The target is the 16S rRNA (guanine(966)-N(2))-methyltransferase RsmD from Bacillota.

Target sequence: MRVIAGEKRGKKLMSFPGEKIRPTTDKVKGAIFNSLQSEVREAKVFVDLFAGTGAMGIEALSRGVETAYFFDLSGDSIQIIKKNLALTGYETRAKVFNLSAEKGLEWLYKNKVNCDIIFMDPPYAQGEETISFIETISEKEILSGNGKLVIESKKSVIMPIEKKNLMCYKSKKYGITTVSYYAGENYE

Starting minibinder sequence: KRDEDLTPAELAAAFRALLRRMAGVVKQFADLPGGGGEGEAADDREMAYQFRKWAKYRRLAREQ

Predicted starting complex, target first:
């Protein structure tokens, strides 16, 4: 697993021990950030709600995002994220929380963090819980005015076209997964 | 005929039609083998167009 582009391009990142699943993959990660190219150049805040190894947030930092927030419920994930931040030198531009995505969203709201890009790759990928996160993010206005919510799911999951103030503006297939992109009405 | 001239009832119907059309676009793209390439670009333009109409309809609804 490597940083694809930006300041730390080519830097090798640690994965979970014994992991055999093809990572979502340097190819899919590259495709997501290519779809967000202008957004990433302008973004101050990137959030990864199911951070895993931290690969997505670290890629965002390498591509110029000022600060990345990493949430994961697994203590093992938090340790890997911290090691990868040390390997890339991004510790001071990262905020790492051993919290569920739900508690992470609550924290962001209470602390008035204005999020430019929120990424979600929930392990259960079920429609109803994912819909609940979309609703929470919209109702609490956690996204900035031009912010984007990006969700990776299994292609078998039916993703909503619209929830509250967010509308899907792009949907891409990569093997067995779909990446769905949501924005509010002010997105240009 | 202009979006600005829609009554509240017509605007609600336009919202429903838009959402139904977008669901069809996403479903059609999901069913294509191989994905990407020229077909993907065409779907992107249609999705972007429908997104901009959605945003406009929301602004008009607030003005009513």
């Amino acid at each position: 697993m490597r940083v694809i582009a930006g300041e730390k391009r080519g830097k090798k990142l640690m994965s979970f021990p014994g992991e055999k699943i093809r990572p979502t993959t340097d190819k899919v990660k590259g495709a997501i950030f290519n779809s967000l190219q202008s957004e990433v150049r302008e973004a101050k805040v990137f959030v990864d709600l199911f951070a895993g190894t931290g690969a997505m947030g670290i890629e965002a930092l390498s591509r110029g995002v000022e600060t990345a927030y990493f949430f994961d419920l697994s203590g093992d994930s938090i340790q890997i994220i911290k090691k990868n931040l040390a390997l890339t030198g991004y510790e001071t531009r990262a905020k790492v929380f051993n919290l569920s995505a739900e508690k992470g969203l609550e924290w962001l709201y209470k602390n008035k963090v204005n999020c430019d890009i929120i990424f979600m790759d929930p392990p259960y990928a079920q429609g109803e819980e994912t819909i609940s996160f979309i609703e929470t993010i919209s109702e609490k206005e956690i996204l900035s005015g031009n912010g984007k919510l990006v969700i990776e799911s299994k292609k078998s999951v039916i993703m909503p076209i619209e929830k509250k103030n967010l509308m899907c503006y792009k949907s891409k297939k990569y093997g067995i997964t779909t990446v769905s992109y949501y924005a509010g009405e002010n997105y240009e | 005929k202009r979006d600005e001239d829609l009554t509240p009832a017509e605007l609600a119907a336009a919202f429903r039609a838009l959402l139904r059309r977008m669901a069809g676009v996403v479903k059609q793209f999901a069913d294509l083998p191989g994905g990407g390439g020229e077909g993907e670009a065409a779907d992107d333009r249609e999705m972007a167009y429908q997104f901009r109409k959605w945003a406009k309809y929301r602004r008009l609804a607030r003005e009513q």

All structures and binding effects described here are computed predictions, and none is an experimental measurement.

The first variant, Phe29Met, replaces a ring in binder helix 1 that rests against target Lys172 and Lys173. Predicted binding is reduced relative to the starting design. Methionine touches target Lys170 instead, while binder Met47 loses target Ser171 and binder Arg58 gains a salt bridge to target Glu162. The new contacts apparently do not repay those lost, and phenylalanine stays.

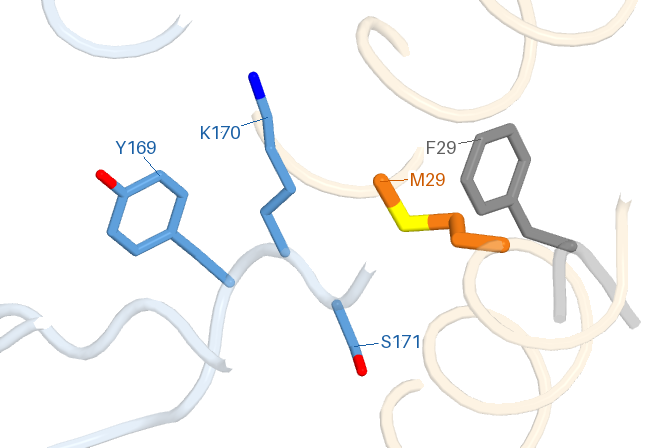
Phe29Met near target Tyr169, Lys170 and Ser171, with the old binder overlaid on the new pose (old side chain gray, new orange, target residues blue). Throughout, dashed lines are the polar contacts of just the one model drawn; the text follows the consensus of the predictions, so the two can differ.

Met47Ile alters a helix 2 residue lying across target Tyr169, Lys170 and Ser171. It is predicted to diminish binding sharply and is discarded. No reliable bound arrangement emerges, but a shorter, β-branched side chain may be unable to follow this strand as flexible methionine does.

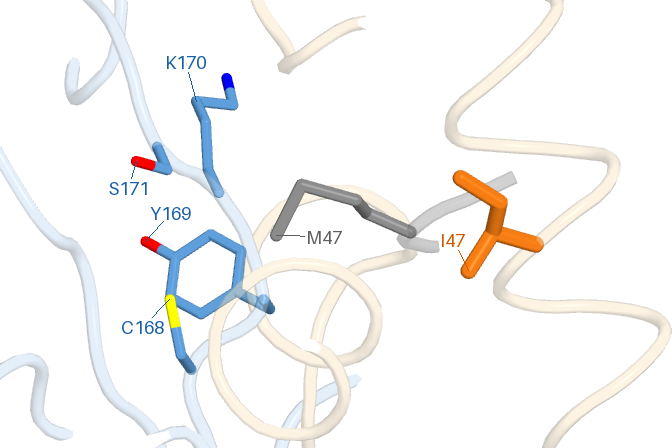
Met47Ile placed on the earlier design's pose, beside target Cys168, Tyr169, Lys170 and Ser171.

In helix 1, Ala30Glu puts an acid where alanine only grazes target Lys173. The change is predicted to be deleterious and is not kept. The binder cannot be placed with confidence, so contacts offer no explanation; a nearby opposite charge evidently does not guarantee a gain.

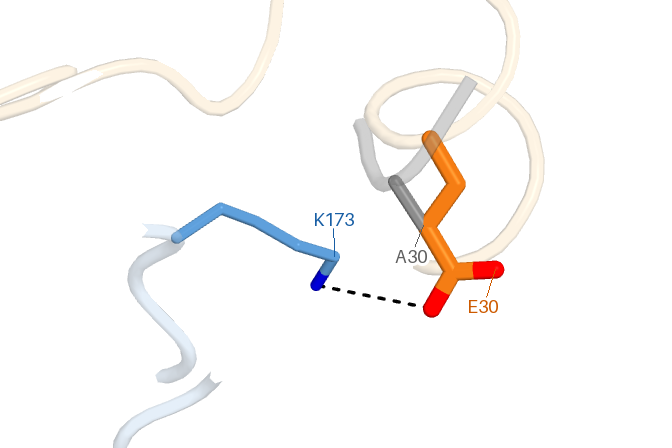
Ala30Glu beside target Lys173.

Ala23Leu enlarges a helix 1 residue in marginal contact with target Ile161. Predicted binding is greatly reduced, and alanine is retained. The docking is uncertain, though leucine plausibly needs more room than the helix leaves at this point.

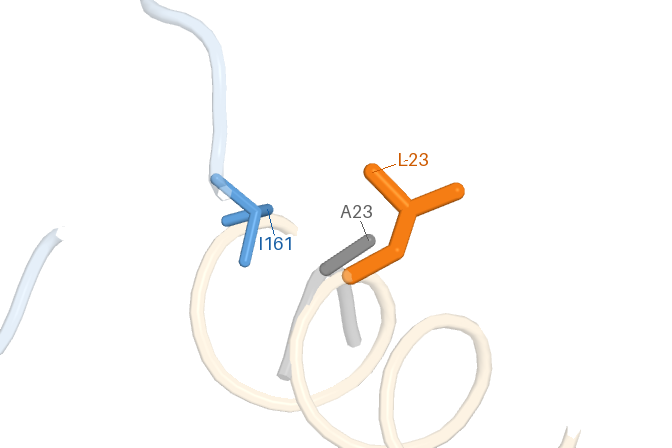
Ala23Leu next to target Ile161.

Ala30Asp + Phe51Tyr changes both the alanine near target Lys173 and a helix 2 ring seated among target Met167, Tyr169, Ala183 and Tyr187. The pair is predicted to be strongly deleterious, leaving the starting design in place. No dependable complex is obtained. Burying a hydroxyl in a largely nonpolar site could be costly, as could aspartate's low helix propensity, but the two effects cannot be separated.

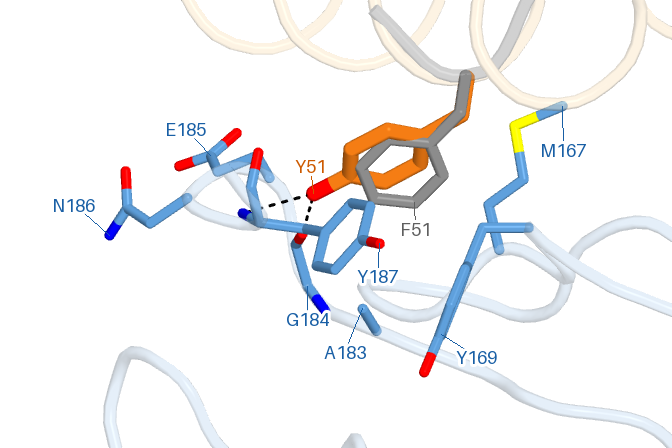
Phe51Tyr among target residues including Met167, Tyr169, Ala183 and Tyr187.

Phe15Tyr adds a hydroxyl to a helix 1 ring that has no persistent contact with the target. This is predicted to boost binding, and the variant becomes the best design so far. Tyrosine lies against target Glu162 and hydrogen-bonds to it, which probably accounts for the gain. Binder Arg58 also forms a salt bridge to that glutamate, although it packs less against target Glu185, and binder Met47 loses target Ser171.

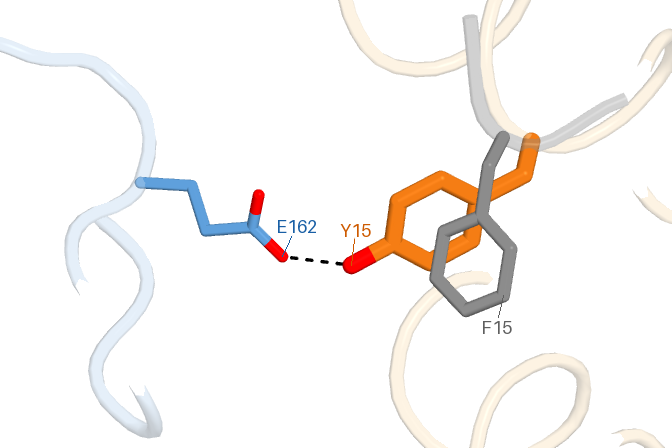
Phe15Tyr with target Glu162.

On this background, Ala55Leu enlarges a helix 2 residue that sits against target Glu185. Predicted binding falls steeply, so the change is dropped. With no trustworthy pose the cause is uncertain, but the added bulk may hold the helix away from the target loop.

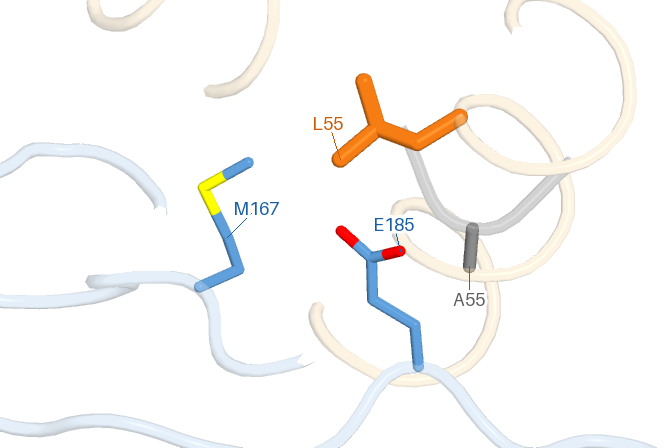
Ala55Leu near target Met167 and Glu185.

Phe29Asp exchanges the helix 1 ring, now touching target Ser171 and Lys172, for a short acid. It is predicted to be highly deleterious and is rejected. The binding geometry is unresolved. Aspartate may lack the reach and nonpolar surface needed here, since lysines offer hydrocarbon stems for packing as well as charged tips.

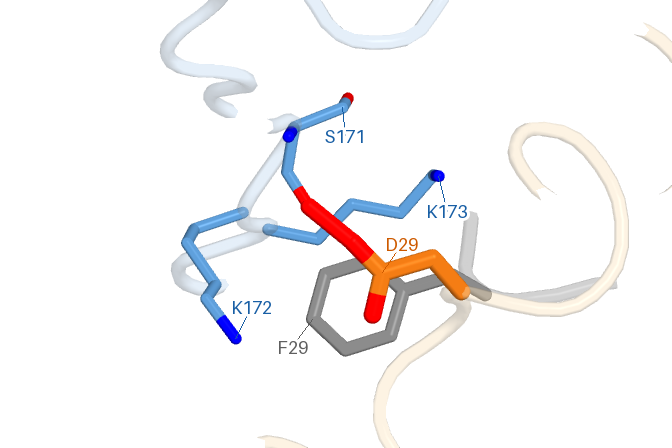
Phe29Asp alongside target Ser171, Lys172 and Lys173.

Near the end of helix 2, Arg62Tyr replaces a salt-bridge partner of target Glu185. Predicted binding is essentially unchanged, and arginine stays. Tyrosine finds no stable partner, and the binder shifts: its Val26 meets target Cys168 and Tyr169, and its Phe29 gains a backbone hydrogen bond to target Lys172. These gains may offset the losses, which include the salt bridge from binder Asp44 to target Lys172.

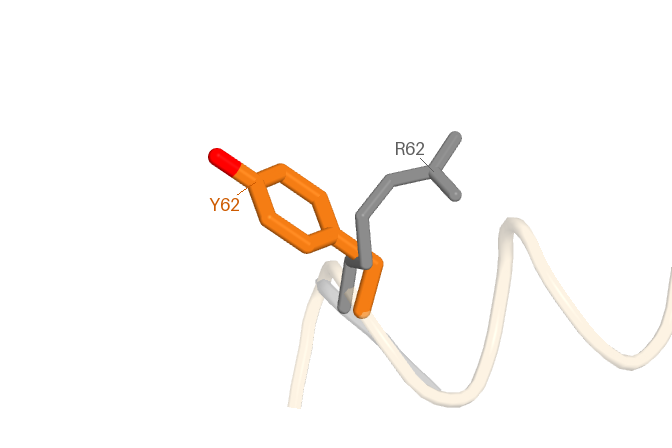
Arg62Tyr with the old binder overlaid on the new pose and no target residue close enough to draw.

Ala13Glu introduces a charge at a helix 1 position that does not engage the target. The change is predicted to be neutral and is not adopted. Glutamate makes no lasting contact either, presumably because it faces solvent.

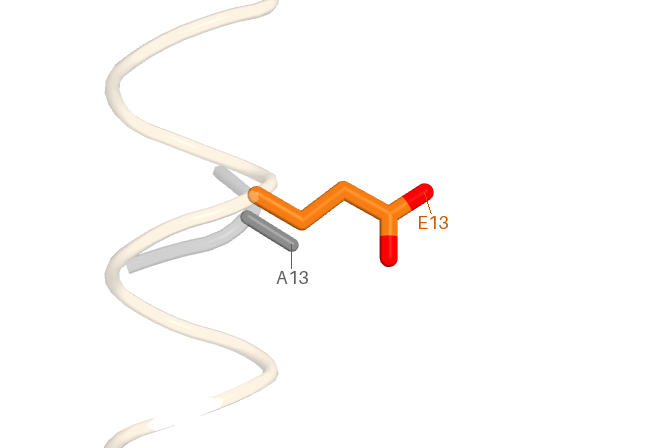
Ala13Glu, with no target residue near enough to show.

In the loop between the binder's helices, Leu32Asp alters a residue that makes a backbone hydrogen bond with target Lys173. It is predicted to diminish binding severely, so leucine remains. Aspartate loses that bond and gains no other steady contact, suggesting that the side chain helps set the shape of the loop.

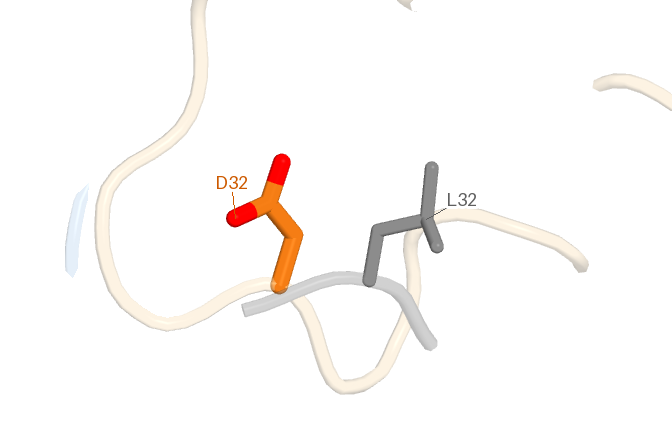
Leu32Asp, with no target residue within drawing distance.

Phe29Met + Gly34Glu replaces both the ring against target Ser171 and Lys172 and a loop glycine that brushes target Lys173. Predicted binding is improved, and both changes are carried forward. Methionine touches target Lys170 and glutamate touches target Tyr174. Binder Val26 reaches target Cys168, and binder Ala30 forms a backbone-to-backbone hydrogen bond with target Ser171, although binder Asp44 loses its salt bridge. Because Phe29Met alone is unfavorable in the starting design, the gain may depend on Gly34Glu or on the altered background; no variant tests Gly34Glu separately.

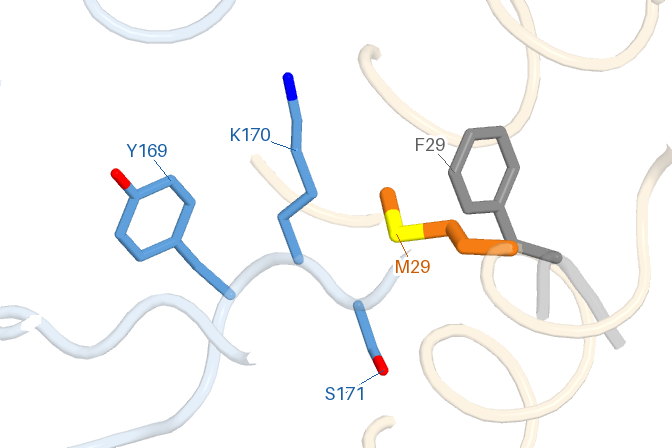
Phe29Met near target Tyr169, Lys170 and Ser171, with the old binder superimposed on the new pose.

Met47Trp places a large aromatic group in helix 2, where methionine now contacts only target Tyr169. Predicted binding is much reduced, and the change is set aside. Tryptophan touches target Met167, Cys168 and Tyr169, but binder Phe51 loses target Tyr169 and Gly184, and binder Trp54 also loses that glycine. The larger ring seems to win its contacts by unseating its neighbors.

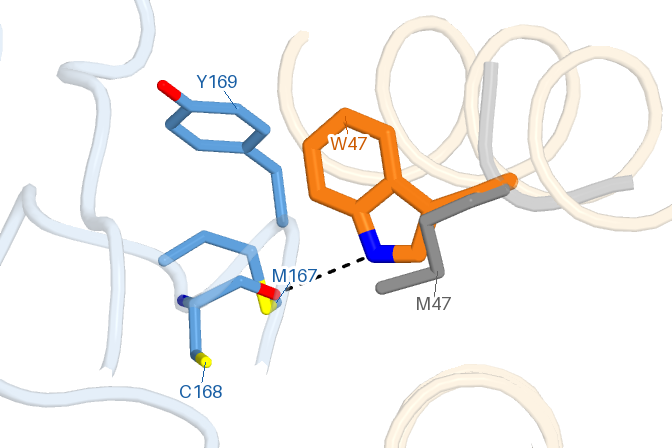
Met47Trp against target Met167, Cys168 and Tyr169.

Asp43Leu removes a helix 2 acid with no regular partner on the target. The change is predicted to be beneficial and joins the best design so far. Leucine likewise stays clear of the target, but neighboring binder Asp44 gains a salt bridge to target Lys170, while binder Glu34 leaves target Tyr174. The effect is probably indirect, perhaps reflecting leucine's stronger preference for a helix.

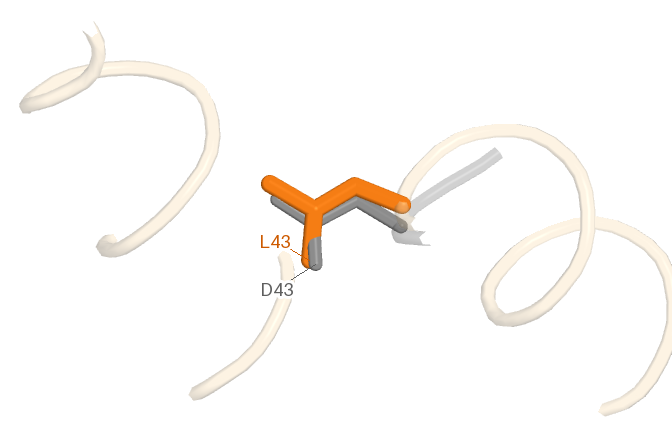
Asp43Leu, with no target residue close enough to appear.

Ala30Glu is now made where alanine touches target Ser171 and Lys173 and shares a backbone hydrogen bond with the serine. It is predicted to be neutral, and alanine is kept. Glutamate preserves these contacts and adds a hydrogen bond to target Ser171, while binder Val26 loses that residue, possibly an even trade. The contrast with the starting design suggests that tolerance for glutamate depends on how this helix is seated.

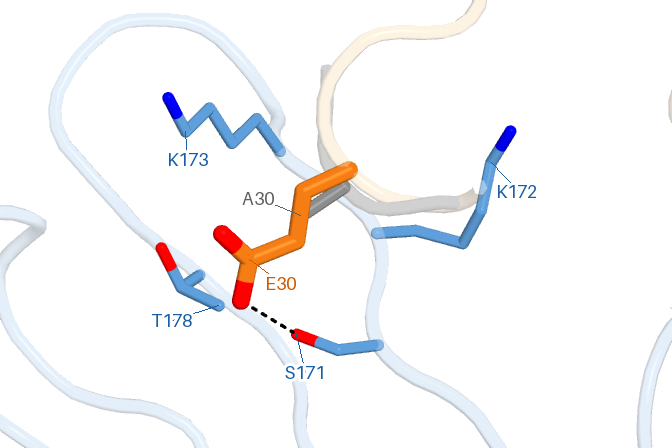
Ala30Glu with target Ser171, Lys172, Lys173 and Thr178.

Phe51Met substitutes a flexible chain for the helix 2 ring that contacts target Met167, Tyr169, Ala183, Gly184 and Tyr187. It is predicted to boost binding and is retained. Methionine keeps all these partners except the glycine, and binder Glu40 gains a salt bridge to target Lys172. A pliable nonpolar side chain may fill the site while letting the helix settle more favorably.

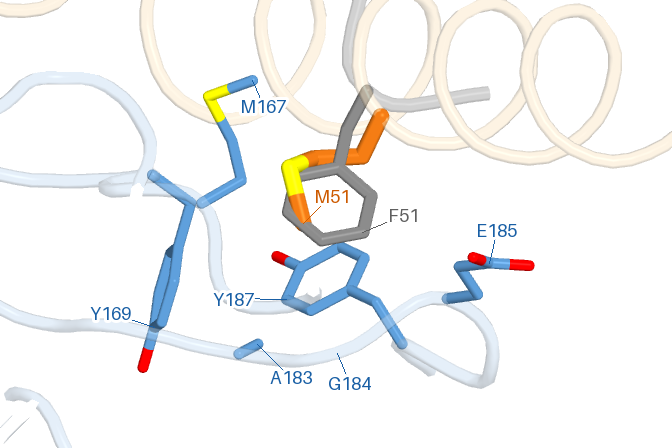
Phe51Met among target residues including Met167, Tyr169, Ala183 and Tyr187.

The best design overall carries Phe15Tyr + Phe29Met + Gly34Glu + Asp43Leu + Phe51Met. Its predicted binding is greatly improved over the start, and its interface is modelled with confidence.

Final sequence: KRDEDLTPAELAAAYRALLRRMAGVVKQMADLPEGGGEGEAALDREMAYQMRKWAKYRRLAREQ

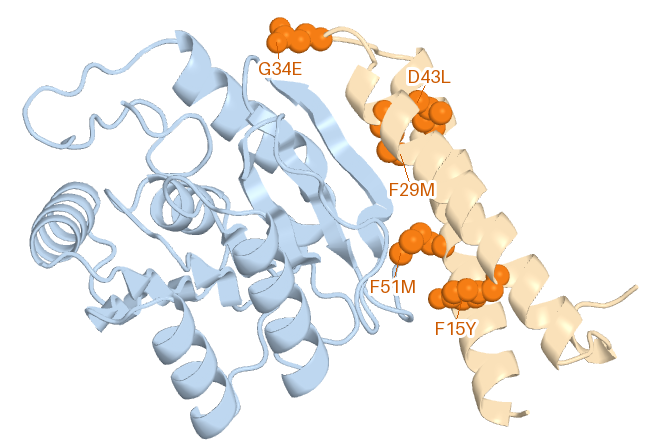
The whole final complex, with the target pale blue, the binder pale orange and side chains that differ from the start as orange spheres.

The predictions favor two helices presenting closely fitted nonpolar side chains to the target strand from Met167 to Tyr174 and its neighboring loops. In helix 1, binder Met22, Ala23 and Val26 cover target Ile161, Met167 and Cys168, while binder Met29 meets target Lys170 and binder Ala30 bonds to the backbone of target Ser171. In helix 2, methionine is the preferred residue among those tried at positions 47 and 51, both against target Tyr169. Binder Trp54, never varied, spans target Asn165 to Met167, Gly184 and Glu185.

Around this core, the favored design offers complementary polar groups. Binder Tyr15 and Trp54 hydrogen-bond to target Glu162, binder Arg58 pairs with target Glu162 and Glu185, and binder Arg62 adds an apparently dispensable bridge to the latter. Binder Asp31, Glu34, Glu40 and Asp44 pair with target Lys173, Lys27, Lys172 and Lys170, respectively. Away from the contact surface, leucine is favored over aspartate at binder position 43. The predictions argue against enlarging the binder's alanines at 23 and 55 to leucine, placing isoleucine or tryptophan at 47, and putting aspartate at 29 or 32, even with target lysines close by.